Designing a minibinder against Fokinia LolA

The target is the outer membrane lipoprotein carrier protein LolA from Fokinia.

Target sequence: MQFVMQSINATNSIKADFVEYIGNSTGKGVITWLKPANVKMEYHSPKKILLLSQDADVMLHYDFELKEASYVPIRNTALLKIISGNVVDLRKQLHMKRCNVDKNVTSLWLSGIIMGKEIEDYEHTEIKVEFQSTEQSTILSIRRIVVYKFGKIHSLLALSDVKLNRGVRKSDFHFKDPTFYGANDE

Starting binder sequence: MFFFDDDGGNSFVLLVLLIVLFSSIRYYFTKGEIKTDRSEMREDLKKEGGLSDEEIDDYFEFNDFIDD

Backbone model:
Amino acid sequence: MQFVMQSINATNSIKADFVEYIGNSTGKGVITWLKPANVKMEYHSPKKILLLSQDADVMLHYDFELKEASYVPIRNTALLKIISGNVVDLRKQLHMKRCNVDKNVTSLWLSGIIMGKEIEDYEHTEIKVEFQSTEQSTILSIRRIVVYKFGKIHSLLALSDVKLNRGVRKSDFHFKDPTFYGANDE
Amino acid sequence: MFFFDDDGGNSFVLLVLLIVLFSSIRYYFTKGEIKTDRSEMREDLKKEGGLSDEEIDDYFEFNDFIDD
């Protein structure tokens, strides 16, 4: 138990390859995170797409084929309202279950607090976060995130080549729109 | 605007929720043109996802059920 919380508290940045499964779709790319709320997901499959947020308020979606930027307000989504609203202590909402028999994988379950404003919309949703020990680090490394609905796997994201606390800076989350480079006419 | 008084646990919960949300948004933007071969997806889910064949069957059955 203490190792999971120590590892979480000691992790300030993550960069990793990921594979994502949702619906009948597989996504692949690189995820970059810097505490507290800088997240960038750079998909190279099935399309070249950038998802970027610096503040958990607005997310940029950029489609490189269409050269289109969409700014999606995410603060008021059901998932994030719990975090931004009147949630005083998120640790009371964590239901941590230790897999005492699995020495290689430690699981942390998230439930209850991610049931948005309508319980029916998120009823029976649970998120399992798996951690593994590595030979190169004294802290546990996130391995995979699994979303369950009604006890069945709804979606899954697996990380590989995980780098913790290495070379991630705030400037890595700056988006340079390719169409803004020196306008030729002006 | 998001400030947590203990930045370790709260920042991590936020990260997990953002990842789940980003996956859903990506799927929303690409679901009209996505075609993944289920046999390839099964091998990936087994090797990368760590799922058994039974769990993968359940995953596909559940997604077929909710997709219509």

Every structure here is computed, and every verdict on binding is inferred from those models rather than measured.

Step 1. What do the binder mutations F4Y, E48D and I66Y do?

Result: They are predicted to be about neutral, so the start remains the running best. Asp48 settles against the target's Val19, and Tyr66 hydrogen-bonds to the target's Lys149. Tyr4, however, gives up the packing that Phe4 had on target Ile83, so gains and losses may cancel.

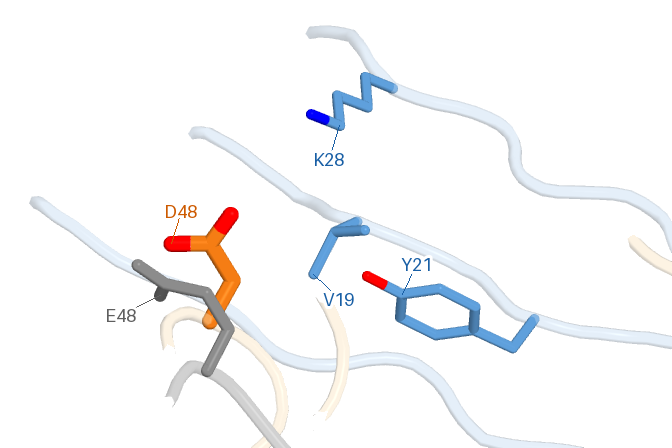
E48D, with the old side chain in gray, the new one in orange, and target residues Val19, Tyr21 and Lys28 in blue. Throughout, dashed lines are the polar contacts of just the one model drawn; the discussion ignores those that don't recur across predictions.

Step 2. How does the binder fare with L21A, F29L and Y59F?

Result: The calculation disfavors the set. Ala21 touches target Ile82 but leaves Ile74, Thr77 and Leu80, while Leu29 keeps target His61 and loses Ser70. Phe59 lacks the hydroxyl that bonded to the target backbone at Ile22 and Gly23. Any of these losses could contribute.

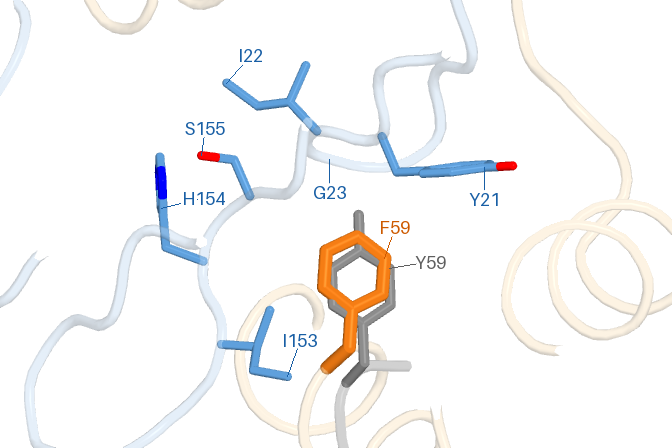
Y59F beside target Tyr21, Ile22, Gly23, Ile153 and His154.

Step 3. What follows from I34F, E54K and I66L?

Result: These mutations are predicted to strengthen binding, and all are carried forward. Ile34 had no steady contact, whereas Phe34 lies against target Gly27, Tyr43, Pro46, Lys47 and Ile49 and makes a backbone hydrogen bond with Thr26. Lys54 stays off the target and Leu66 only grazes it, making the ring the likeliest contributor, though it is not tested alone.

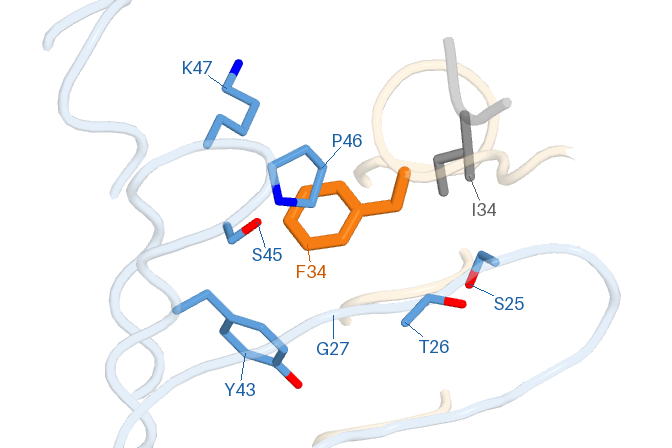
I34F among target Thr26, Gly27, Tyr43, Pro46 and Lys47.

Step 4. Building on that design, what about D6N, S11P and M41Q?

Result: The calculation favors them, and they join the running best. Met41 simply rested on target Tyr21 and Asn24. The amide of Gln41 hydrogen-bonds to target Thr26 and the backbone of Gly23 and Ser25, plausibly a better match for this polar turn. Pro11 keeps serine's contacts with target Lys35 and Pro36 and may steady the start of the first helix, while Asn6 merely brushes the target.

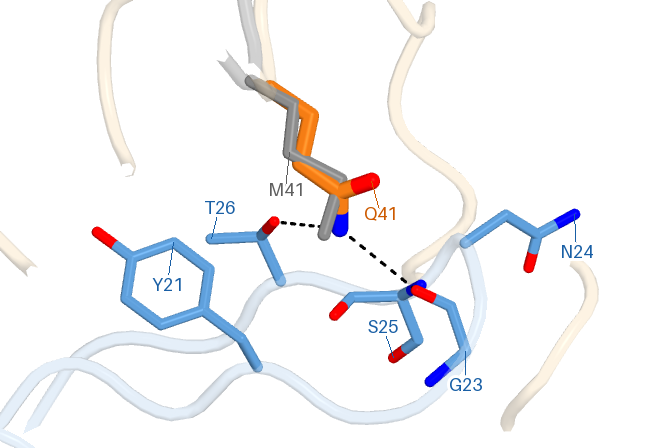
M41Q beside target Gly23, Asn24, Ser25 and Thr26.

Step 5. Where do F12L, Y59W and N63L lead?

Result: Binding is predicted to weaken sharply. The smaller Leu12 holds target Ile8 and Phe131 but no longer reaches Val129 or Ile142. Trp59 packs more widely than tyrosine and still bonds to the backbone of target Gly23, yet loses the bond to Ile22. Leu63 cannot make asparagine's hydrogen bond to Gly23. Both nonpolar filling and backbone pairing appear to suffer.

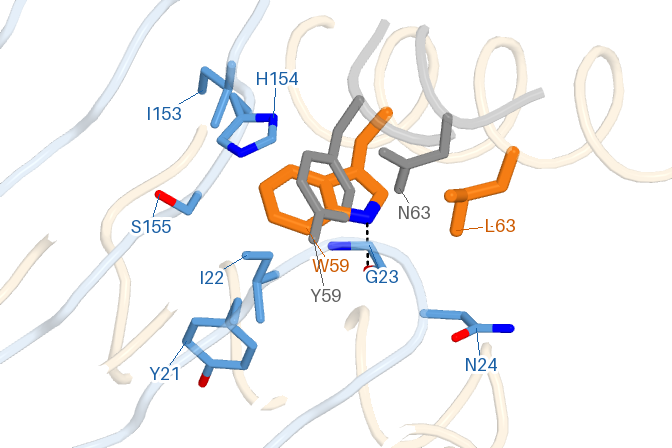
Y59W and N63L near target Tyr21, Ile22, Gly23, Asn24 and Ile153.

Step 6. What happens with F29Y, F34R and D44E?

Result: The combination is predicted to be strongly deleterious. Arg34 makes no lasting contact, abandoning the patch that phenylalanine covered. Glu44 retains the salt bridge to target Lys28 but loses aspartate's hydrogen bonds to Tyr21. Tyr29 trades packing on target Ser70 and Val72 for a hydrogen bond to Ser70, which evidently cannot rescue the set.

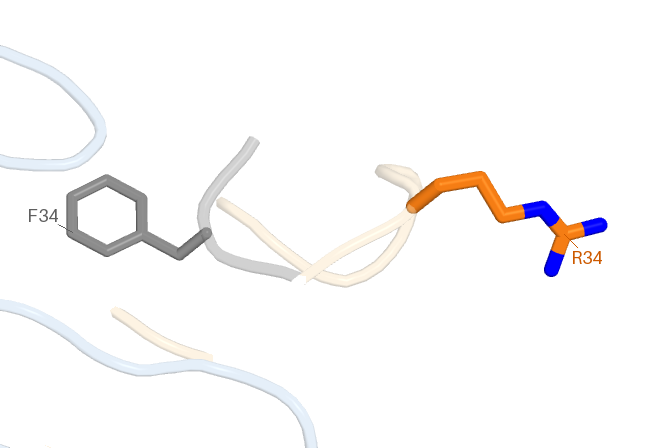
F34R, with the old binder laid onto the new pose and no target residue close enough to draw.

Step 7. How do L14R, F34L and K35I compare with the running best?

Result: They are strongly disfavored by the calculation. Leu34 reaches target Pro46 and Lys47 but misses Gly27, Tyr43, Ile49 and the backbone bond to Thr26, so being nonpolar seems insufficient here. Arg14 shifts from target Ala37 to Ala56 and brings its positive charge near Arg75, a likely repulsion. Ile35 touches target Asn24 just as lysine did.

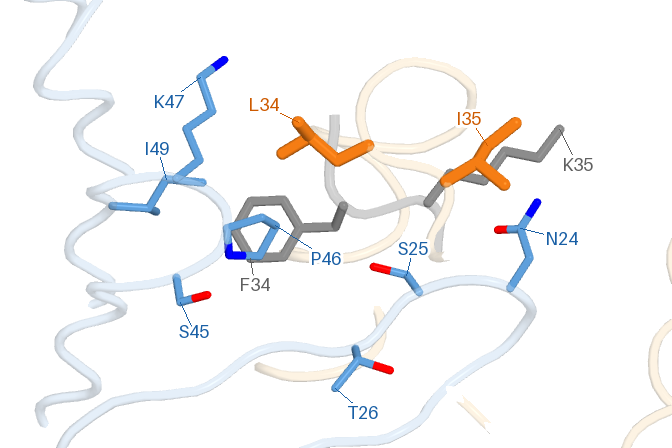
F34L and K35I near target Asn24, Thr26, Pro46, Lys47 and Ile49.

Step 8. What is the effect of F22D, F62L and L66K?

Result: Together they are predicted to impair binding. Phe22 sat among target Val39, Met41, Leu51, Leu52, Ser53 and Met59. Asp22 reaches only the methionines and Leu51, and burying a carboxylate in such greasy surroundings is usually costly. Leu62 also lets go of target Lys149, and Lys66 has no stable contact.

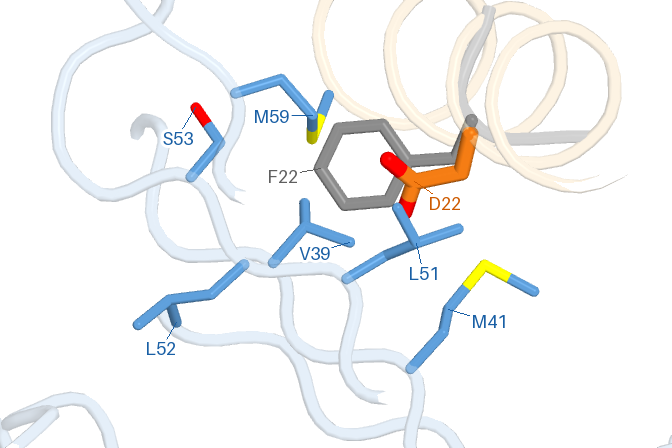
F22D among target Val39, Met41, Leu51, Leu52, Ser53 and Met59.

Step 9. And S23R, I25Y and F34Y?

Result: These are predicted to impair binding severely. Tyr34 differs from phenylalanine by just a hydroxyl, yet keeps only target Pro46 and Lys47, suggesting a site with little tolerance. Arg23 swaps serine's hydrogen bond with target Glu20 for one with Ser155 and reaches Ile22, while Tyr25 adds target His61. These bulkier residues may also disturb the helix's fit.

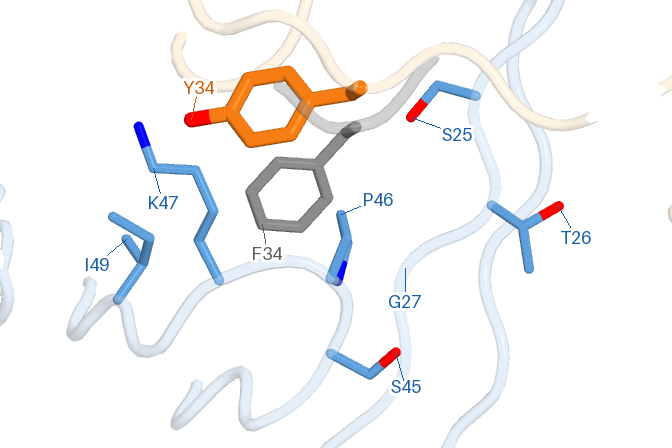
F34Y beside target Thr26, Gly27, Pro46, Lys47 and Ile49.

Step 10. What comes of P11R, L21V and E33Y?

Result: The calculation disfavors them heavily. Tyr33 still touches target Lys47 but cannot form glutamate's salt bridge. The shorter Val21 leaves target Leu80 for Ile74. Arg11 contacts target Lys35 and Pro36 as proline did, so any cost there, perhaps from charge or lost rigidity, is not visible in the contacts.

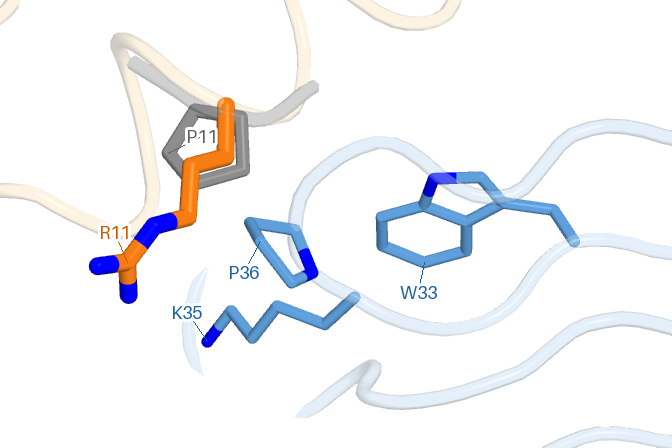
P11R beside target Trp33, Lys35 and Pro36.

Step 11. How does the design respond to D7E and E33K?

Result: The pair is predicted to weaken binding. Glu7 barely reaches target Gln93, where Asp7 had no steady partner, so position 33 is the likelier cause. Lysine removes glutamate's unfavorable closeness to target Asp63, but replaces the salt bridge to Lys47 with a meeting of positive charges.

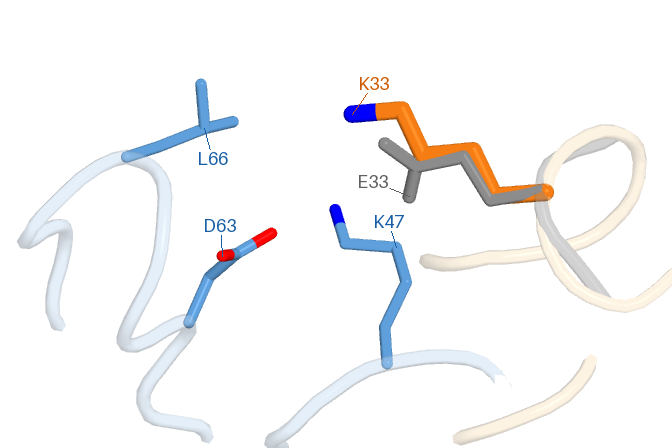
E33K near target Lys47, Asp63 and Leu66.

Step 12. What do F12Y, L17F and L45V bring?

Result: They are predicted to be highly deleterious. Tyr12 moves off target Val129 and Ile142 toward Thr11, Ile14 and Trp33, perhaps because its hydroxyl suits the nonpolar pocket poorly. Phe17 leaves target Leu94 and spreads over Val87, Val88, Leu90 and Arg91, while Val45 stays on target Tyr21. The contacts alone do not explain so large a drop.

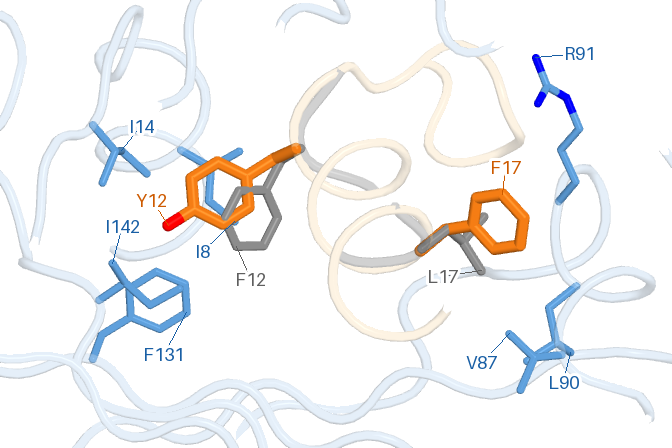
F12Y and L17F near target Ile8, Ile14, Val87, Leu90, Phe131 and Ile142.

Step 13. What changes with Y27L, E33R and G49L?

Result: This set is disfavored by the calculation. Arg33 turns from target Lys47 to form salt bridges with Asp63 and Glu65, and Leu27 keeps target Ile22 but loses Ser25. Leu49 adds packing on target Tyr21, Leu156 and Ala158. Meanwhile, binder Gln41 and Asp44 lose hydrogen bonds to target Gly23 and Tyr21, so the new contacts may come at the expense of existing ones.

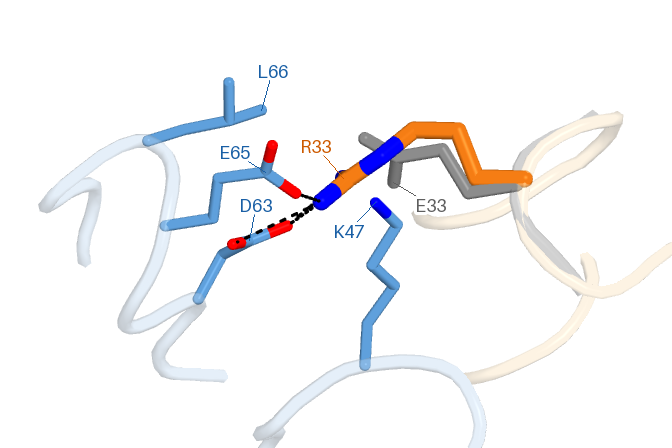
E33R near target Lys47, Asp63, Glu65 and Leu66.

Step 14. What about the pair I19V and S23I?

Result: It is predicted to improve binding and becomes the running best. Ile23 gives up serine's hydrogen bond to target Glu20 but packs against Glu20, Ile22 and Leu157. Val19 keeps target Ile145 while releasing Ile31 and Leu157. These binder positions lie a helical turn apart, so trimming one may make room for the other, though their effects cannot be separated.

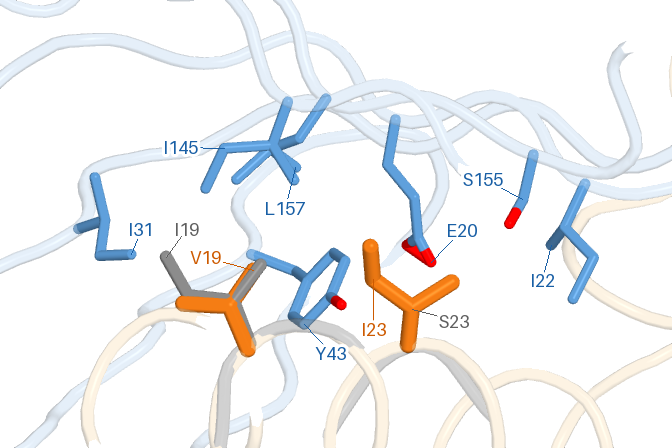
S23I and I19V among target Glu20, Ile22, Ile31, Ile145 and Leu157.

Step 15. How do F4V, N10F and G49N affect that design?

Result: The mutations are predicted to be deleterious. Val4 loses phenylalanine's contact with target Ala56, while Phe10 packs on target Leu90, where asparagine only skimmed the surface. Asn49 bonds to target Tyr21 and Arg144, but the binder shifts, and its Asp44 loses both the hydrogen bonds to Tyr21 and the salt bridge to Lys28. As with leucine, a side chain at position 49 may crowd this network.

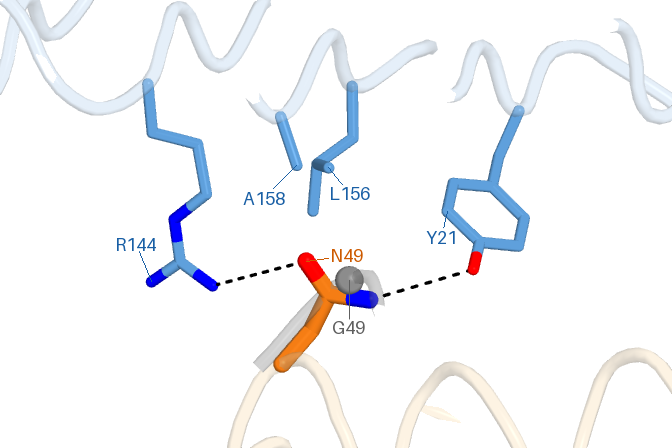
G49N beside target Tyr21, Arg144, Leu156 and Ala158.

The best design overall comes from step 14 and carries D6N, S11P, I19V, S23I, I34F, M41Q, E54K and I66L. The calculation favors it strongly over the start and models its interface with confidence.

Final binder sequence: MFFFDNDGGNPFVLLVLLVVLFISIRYYFTKGEFKTDRSEQREDLKKEGGLSDKEIDDYFEFNDFLDD

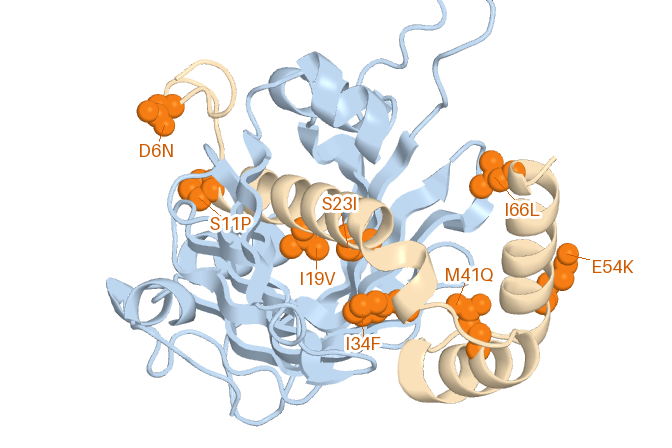
The whole final complex, with the target in pale blue, the binder in pale orange and side chains that differ from the start as orange spheres.

So what does this target want from a binder? Since the mutations came in groups, each preference is an inference. The predictions favor a largely nonpolar first helix, with binder Phe12 against target Val129, Phe131 and Ile142, Phe22 against target Met41, Leu51 and Met59, leucines at 14 and 21, and Val19 paired with Ile23. At position 34 they favor phenylalanine, which covers the patch around target Tyr43 and Pro46 as isoleucine, leucine, tyrosine and arginine do not.

Beyond that core, they favor well-placed polar groups: binder Gln41, Tyr59 and Asn63 bonding to the target backbone from Ile22 to Ser25, binder Asp44 pairing with target Tyr21 and Lys28, and binder Glu33 with target Lys47. They disfavor shrinking the nonpolar anchors or giving them hydroxyls or charges, placing positive residues beside target Lys47 or Arg75, and enlarging binder Gly49.